Substitutions in a minibinder against a CopG domain protein

The target was a ribbon-helix-helix CopG domain-containing protein from Bacillota: MEKKTLSIRVSDIALDKLQQLYYLEEERKKKYNESTLTKGEILEEAIDNYYAMKLDKDTGSDYLTRMNLMIQDALKQQNNQRDMTLNHILRYAMMSYEAGVTMLKNFRLPDEEKPKDFEDARNLVQNLDSIFEDSIYEKVAKELGEEVD

The starting binder had 94 residues: SDDDDSEEGTYKFNMKFLEVMKKVSLRKLLEYVKQKIMKLLKRAIKHRDDDDKLEKIAKKLRMLIRMLNAYPLLTNHGFSKKKAAKYVKKIYMS

Backbone model:
Amino acid sequence: MEKKTLSIRVSDIALDKLQQLYYLEEERKKKYNESTLTKGEILEEAIDNYYAMKLDKDTGSDYLTRMNLMIQDALKQQNNQRDMTLNHILRYAMMSYEAGVTMLKNFRLPDEEKPKDFEDARNLVQNLDSIFEDSIYEKVAKELGEEVD
Amino acid sequence: SDDDDSEEGTYKFNMKFLEVMKKVSLRKLLEYVKQKIMKLLKRAIKHRDDDDKLEKIAKKLRMLIRMLNAYPLLTNHGFSKKKAAKYVKKIYMS
């Protein structure tokens, strides 16, 4: 594989982190008698990981895609069984992932200052829990190929 | 403890999640949750013929989802992290 030189300016903190990662590779070599990554190879791996995260490409790097494939494989192994318990687990796993992705995107500034007691918390949670569960359930059902009312 | 499906083990699992919620950013919380979800799914597939084990795994997963939705909702509506965790616990674990 042809290698090329990269010359860039980075912070002292970034250089320290790279050096720490290299020391961890040296510890792995001592402990497991394995080959280690050079600093350049560590950077290549970091770039590959960030690239996959940003572009969501193709080889199963998307966690939702991996979960969906695992769920589909499990459903095939059940051979058309309608085990509600296992099916609920698979659906809730997908709902949990979608809720987590939504939460990273979901941001709301606080309303005007008001007392924040338990009754306020309970009302918010009950209302949103119902809305989230129904909406995410429909999305997951469509991805699994189930009918949605 | 993650593999302990007794009532005590399930309570410890949920309490550990509440502690993580208070200590980490939402991004780190999501990564923690993704790891736990994948582990629970692998266990459910492994034990797919064991209805009792599946029910206990489903209980953990359902609680994880509810707390993951409720905690950030409360902090985004002006509750402190401490109050949000306290009230999530009171709503779902009391």

The site was largely helical. Binder helices 2 and 3 lay against target residues including M67, I89 and A93, while the end of helix 3, a loop and helix 4 met the target from F118 to L128. All structures and effects came from computing and comparing models, and none was measured. Each round made substitutions in the best binder so far, called the template.

Round 1 made H77N in the binder's loop, where histidine had hydrogen-bonded to target R108 and touched L124. The prediction was that, if this change were made, binding would improve, and the variant became the template. Asparagine hydrogen-bonded to the backbone of target F107 and L109 and rested against L109 and P115. Its small amide probably suited this target loop better than a ring did.

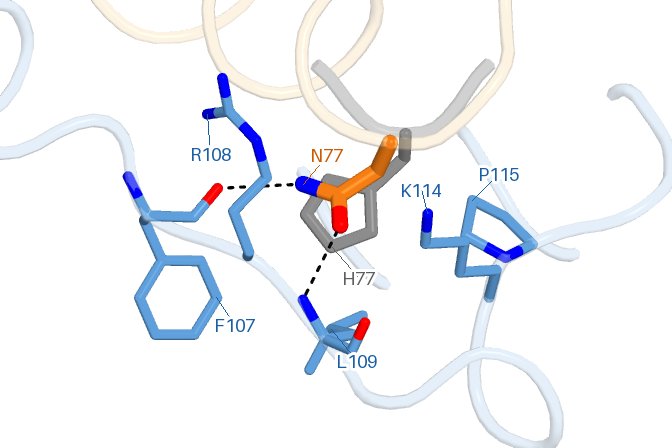
H77N beside target F107, R108, L109 and P115, with the old side chain gray, the new one orange and target residues blue. Dashes in these pictures mark polar contacts in a single prediction; a bond that most other predictions lack is treated as absent in the text.

Round 2 made R62K in helix 3, where arginine had formed a salt bridge with target E133. Predicted binding stayed about level, and the template was kept. Lysine made the same bridge, suggesting that either positive side chain could serve.

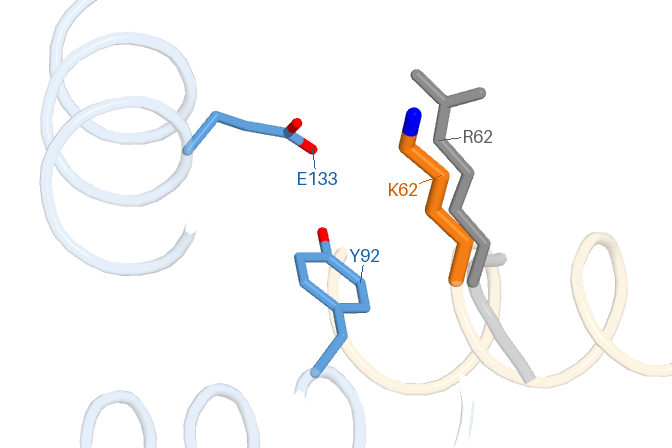
R62K beside target Y92 and E133.

Round 3 made I45F+I91K. Binder I45 in helix 2 had touched target A74, and I91 in helix 4 had touched target F118, R122 and V125. Introducing the pair sharply decreased predicted affinity, and it was dropped. No reliable bound arrangement emerged. Placing a charge in a mostly nonpolar patch may have been costly, but so may the bulkier phenylalanine.

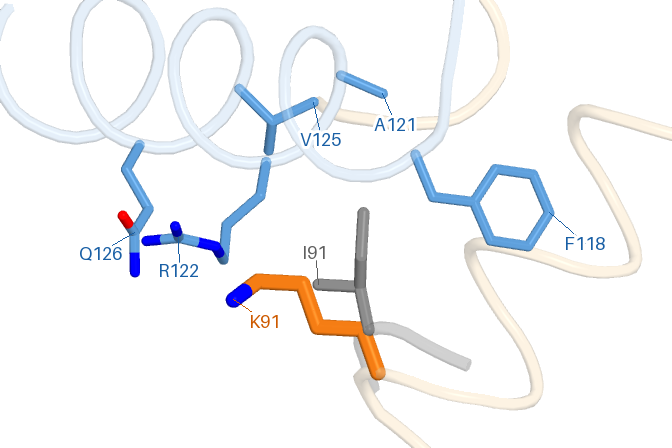
I91K beside target F118, R122 and V125.

Round 4 made Y87R in helix 4, where tyrosine had lain against target D117, F118 and A121. This variant was expected to bind far worse and was set aside. Its position on the target was uncertain. Despite the nearby acidic residues, flexible arginine apparently could not replace the packing of an aromatic ring.

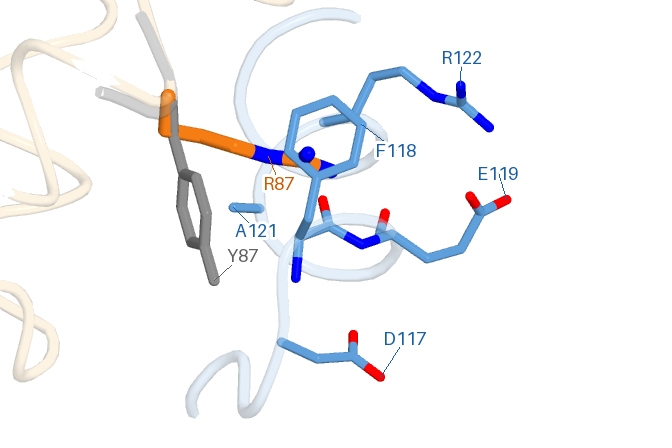
Y87R laid onto the template's pose, beside target D117, F118 and A121.

Round 5 examined K34R+L61F. Binder K34 in helix 2 had touched target Y63, and L61 in helix 3 had sat against target I89, Y92 and A93. Modelled binding was diminished, so the template stood. Both new residues kept those partners, but arginine lay near the like charge of target R66, and binder R62 lost its salt bridge. Repulsion, crowding by the ring, or both could have been responsible.

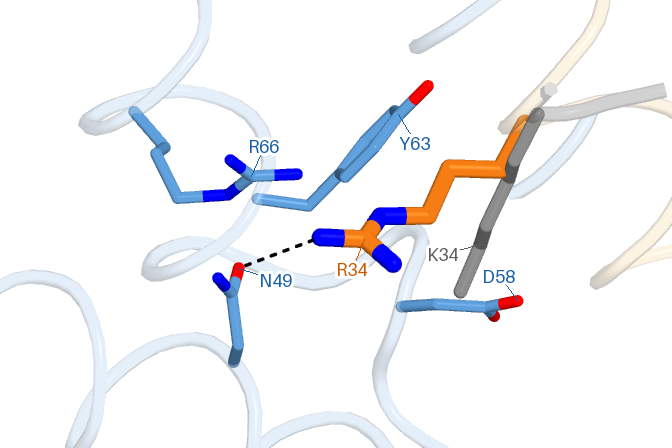
K34R beside target Y63 and R66.

Round 6 made I37L+Y92K. Binder I37 in helix 2 had contacted target M67, and binder Y92 in helix 4 had contacted target V125. Against the template, computed binding was judged far worse, and the pair was discarded. With no dependable pose, the cause stayed open. Lysine may have covered the target's valine poorly, or leucine's different branching may have disturbed helix 2.

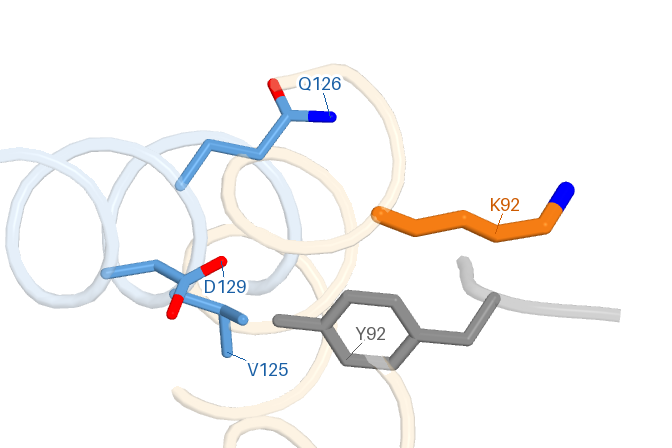
Y92K laid onto the template's pose, beside target V125, Q126 and D129.

Round 7 made I65V in helix 3, where isoleucine had touched target Y92 and S96. The model suggested that binding would be essentially untouched, so isoleucine stayed. Valine kept target S96 and met F132 instead of Y92, an exchange that may have offset its smaller size.

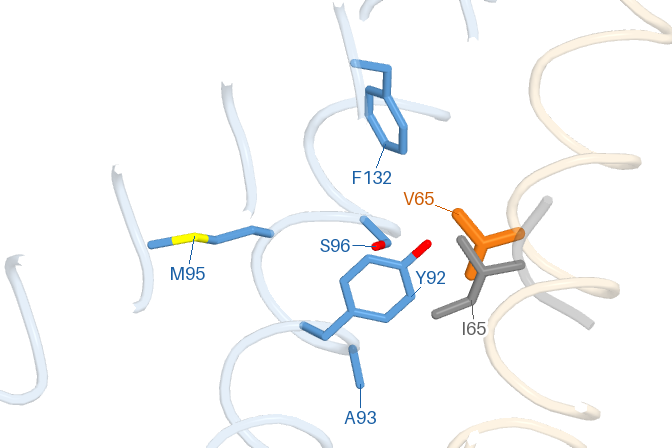
I65V beside target Y92, S96 and F132.

Round 8 made L41K+L61Y. Binder L41 in helix 2 had nestled among target M67, I71, I89 and A93, while L61 had met target I89, Y92 and A93. Predicted binding went down, and neither change was kept. The binder shifted, leaving lysine just grazing target A74 and tyrosine without a consistent partner. This hydrophobic surface probably accommodated the added charge or the larger polar ring poorly.

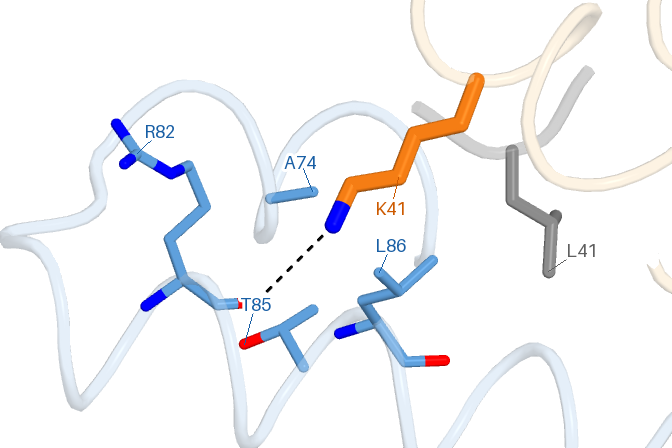
L41K beside target A74, T85 and L86, with the old binder laid onto the new pose.

Round 9 made L41F alone, replacing the same leucine among target M67, I71, I89 and A93. Introducing it left predicted affinity about unchanged, and the template remained. Phenylalanine touched target M70, I71 and L90, while binder I45 lost target A74. A larger hydrophobic residue seemed to redistribute the packing without improving it.

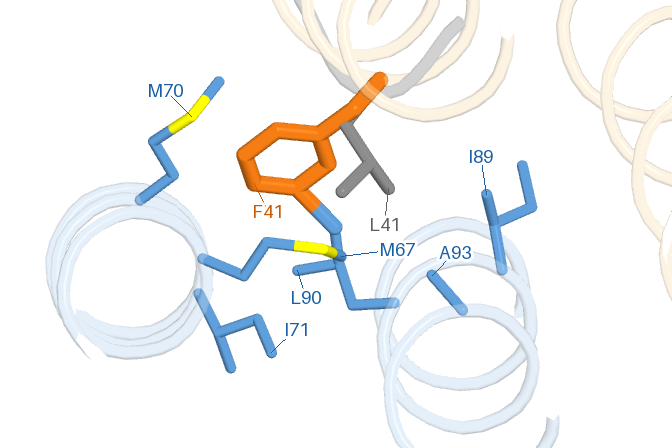
L41F beside target M67, M70, I71 and L90.

Round 10 made L61I+Y87V, replacing the leucine on target I89, Y92 and A93 and the tyrosine on target D117, F118 and A121. The upshot was weaker predicted binding, and the variant was dropped. Isoleucine retained only target A93 and valine only F118, and the binder's loop lost some contact too. These beta-branched residues probably lacked the reach of the originals, though their effects were not separated.

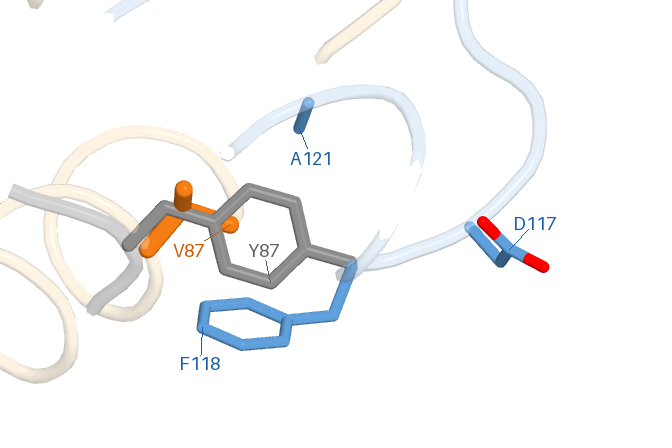
Y87V beside target D117, F118 and A121.

Round 11 examined L26I+L73I. Binder L26 in helix 2 had no regular target partner, whereas L73 in helix 3 had sat among target F107, L124, V125 and L128. Modelled binding was largely unaffected, and the template was retained. Binder I26 reached target L104, and I73 exchanged target V125 for M103. Keeping both positions hydrophobic plausibly preserved a comparable fit.

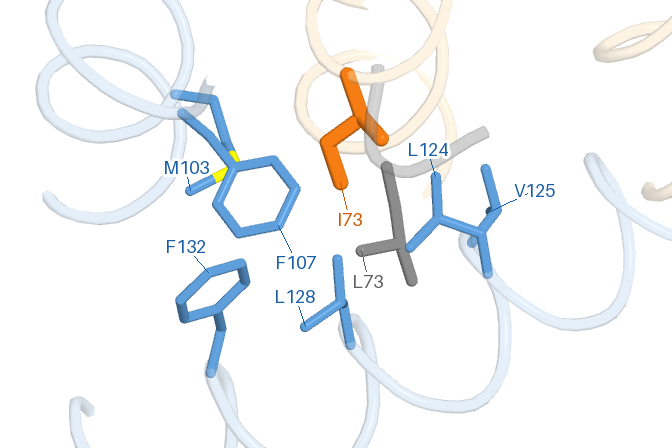
L73I beside target M103, F107, L124 and L128.

Round 12 made L41F+L73K, changing the leucine near target M67 and I71 and the one among target F107, L124, V125 and L128. Compared with the template, computed binding was judged worse, and the pair was rejected. Phenylalanine still had hydrophobic partners, but lysine kept only target L128. Since L41F alone had been neutral, the likely cause was L73K bringing charge into a nonpolar cluster.

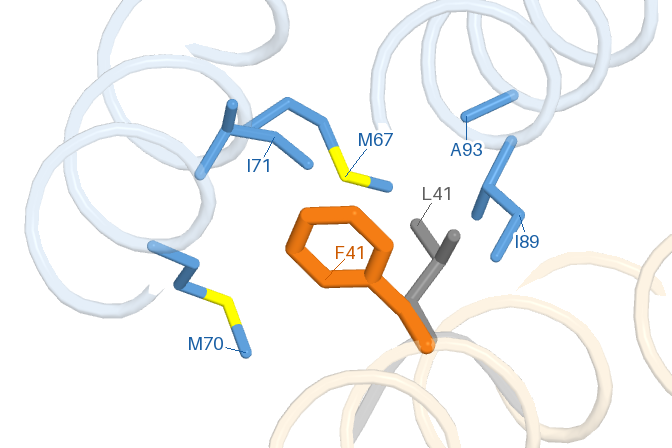
L41F beside target M67, M70, I71 and I89.

Round 13 made K28E+K34V in helix 2. Binder K28 had lacked a lasting target contact, and K34 had touched target Y63. The prediction was that binding would improve, and both substitutions joined H77N in the template. Glutamate formed a salt bridge with target K31, and valine touched target Y63 and Y97. Binder L30 and I37 gained contacts, although helix 3 lost some, including its bridge to target E133. Charge pairing, closer nonpolar packing, or both may have outweighed those losses.

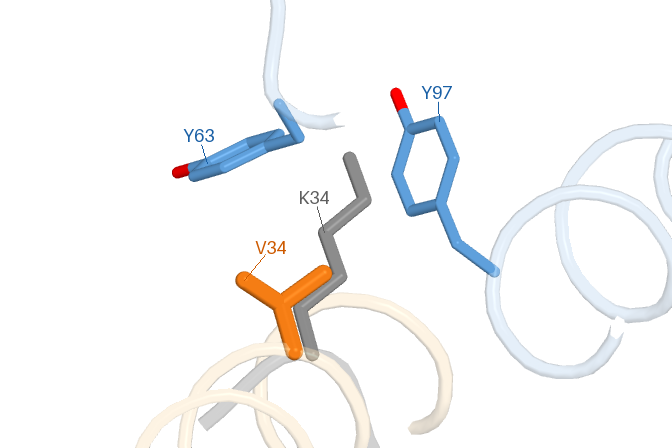
K34V beside target Y63 and Y97, with the old binder laid onto the new pose.

Round 14 made V20F+Y87R. Binder V20 in helix 1 had touched target Y32, and Y87 had covered target D117, F118 and A121. Predicted binding fell steeply, and the template stood. The variant could not be placed reliably. Y87R had done the same alone and probably sufficed here, so little could be learned about V20F.

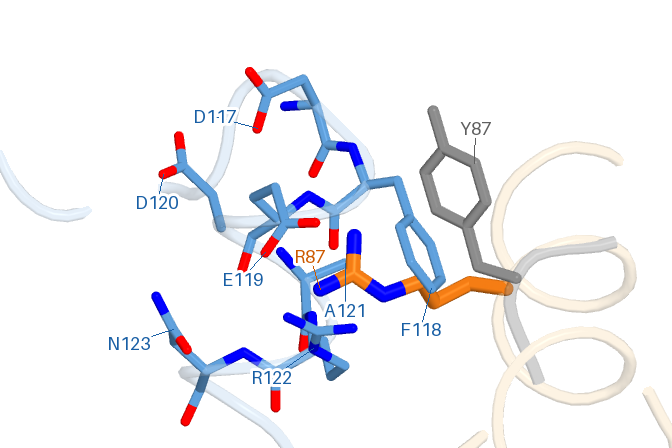
Y87R laid onto the template's pose, beside target D117, F118, A121 and R122.

Round 15 made R27D+P72M. Binder R27 in helix 2 had only brushed target L104, and P72 in helix 3 had touched target M103. Introducing the pair greatly increased predicted affinity, and both were kept. Aspartate formed a salt bridge with target K105, while methionine lay against target V101 and L104. The charge reversal probably suited that lysine, and replacing proline may have steadied the helix while extending its hydrophobic reach. Neither substitution was tested alone.

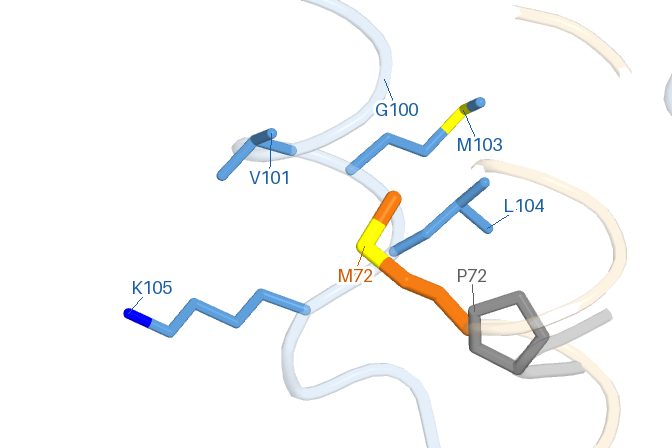
P72M beside target V101, M103, L104 and K105.

The best design carried R27D+K28E+K34V+P72M+H77N and was predicted to bind far better than the start: SDDDDSEEGTYKFNMKFLEVMKKVSLDELLEYVVQKIMKLLKRAIKHRDDDDKLEKIAKKLRMLIRMLNAYMLLTNNGFSKKKAAKYVKKIYMS

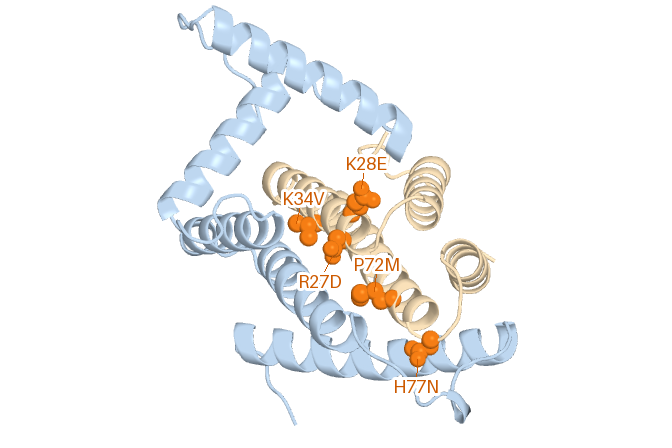
The final complex, with the target pale blue, the binder pale orange and side chains that differ from the start as orange spheres.

Overall, the predictions favored a broad hydrophobic face on the binder. It used leucine or phenylalanine at 41 against target I71, leucine or isoleucine at 73 against target F107 and L124, and tyrosine at 87 against target F118. Binder L61, I91 and Y92 also seemed worth keeping, although they were changed only in pairs. Positions 62 and 65 tolerated conservative substitutions.

Around that face, the predictions favored asparagine at 77 to hydrogen-bond with the target's loop backbone. On the evidence of paired changes, they also favored acidic residues at 27 and 28, opposite target K105 and K31, together with valine at 34 and methionine at 72. They disfavored giving up the ring at 87 and placing positive charges in the hydrophobic face.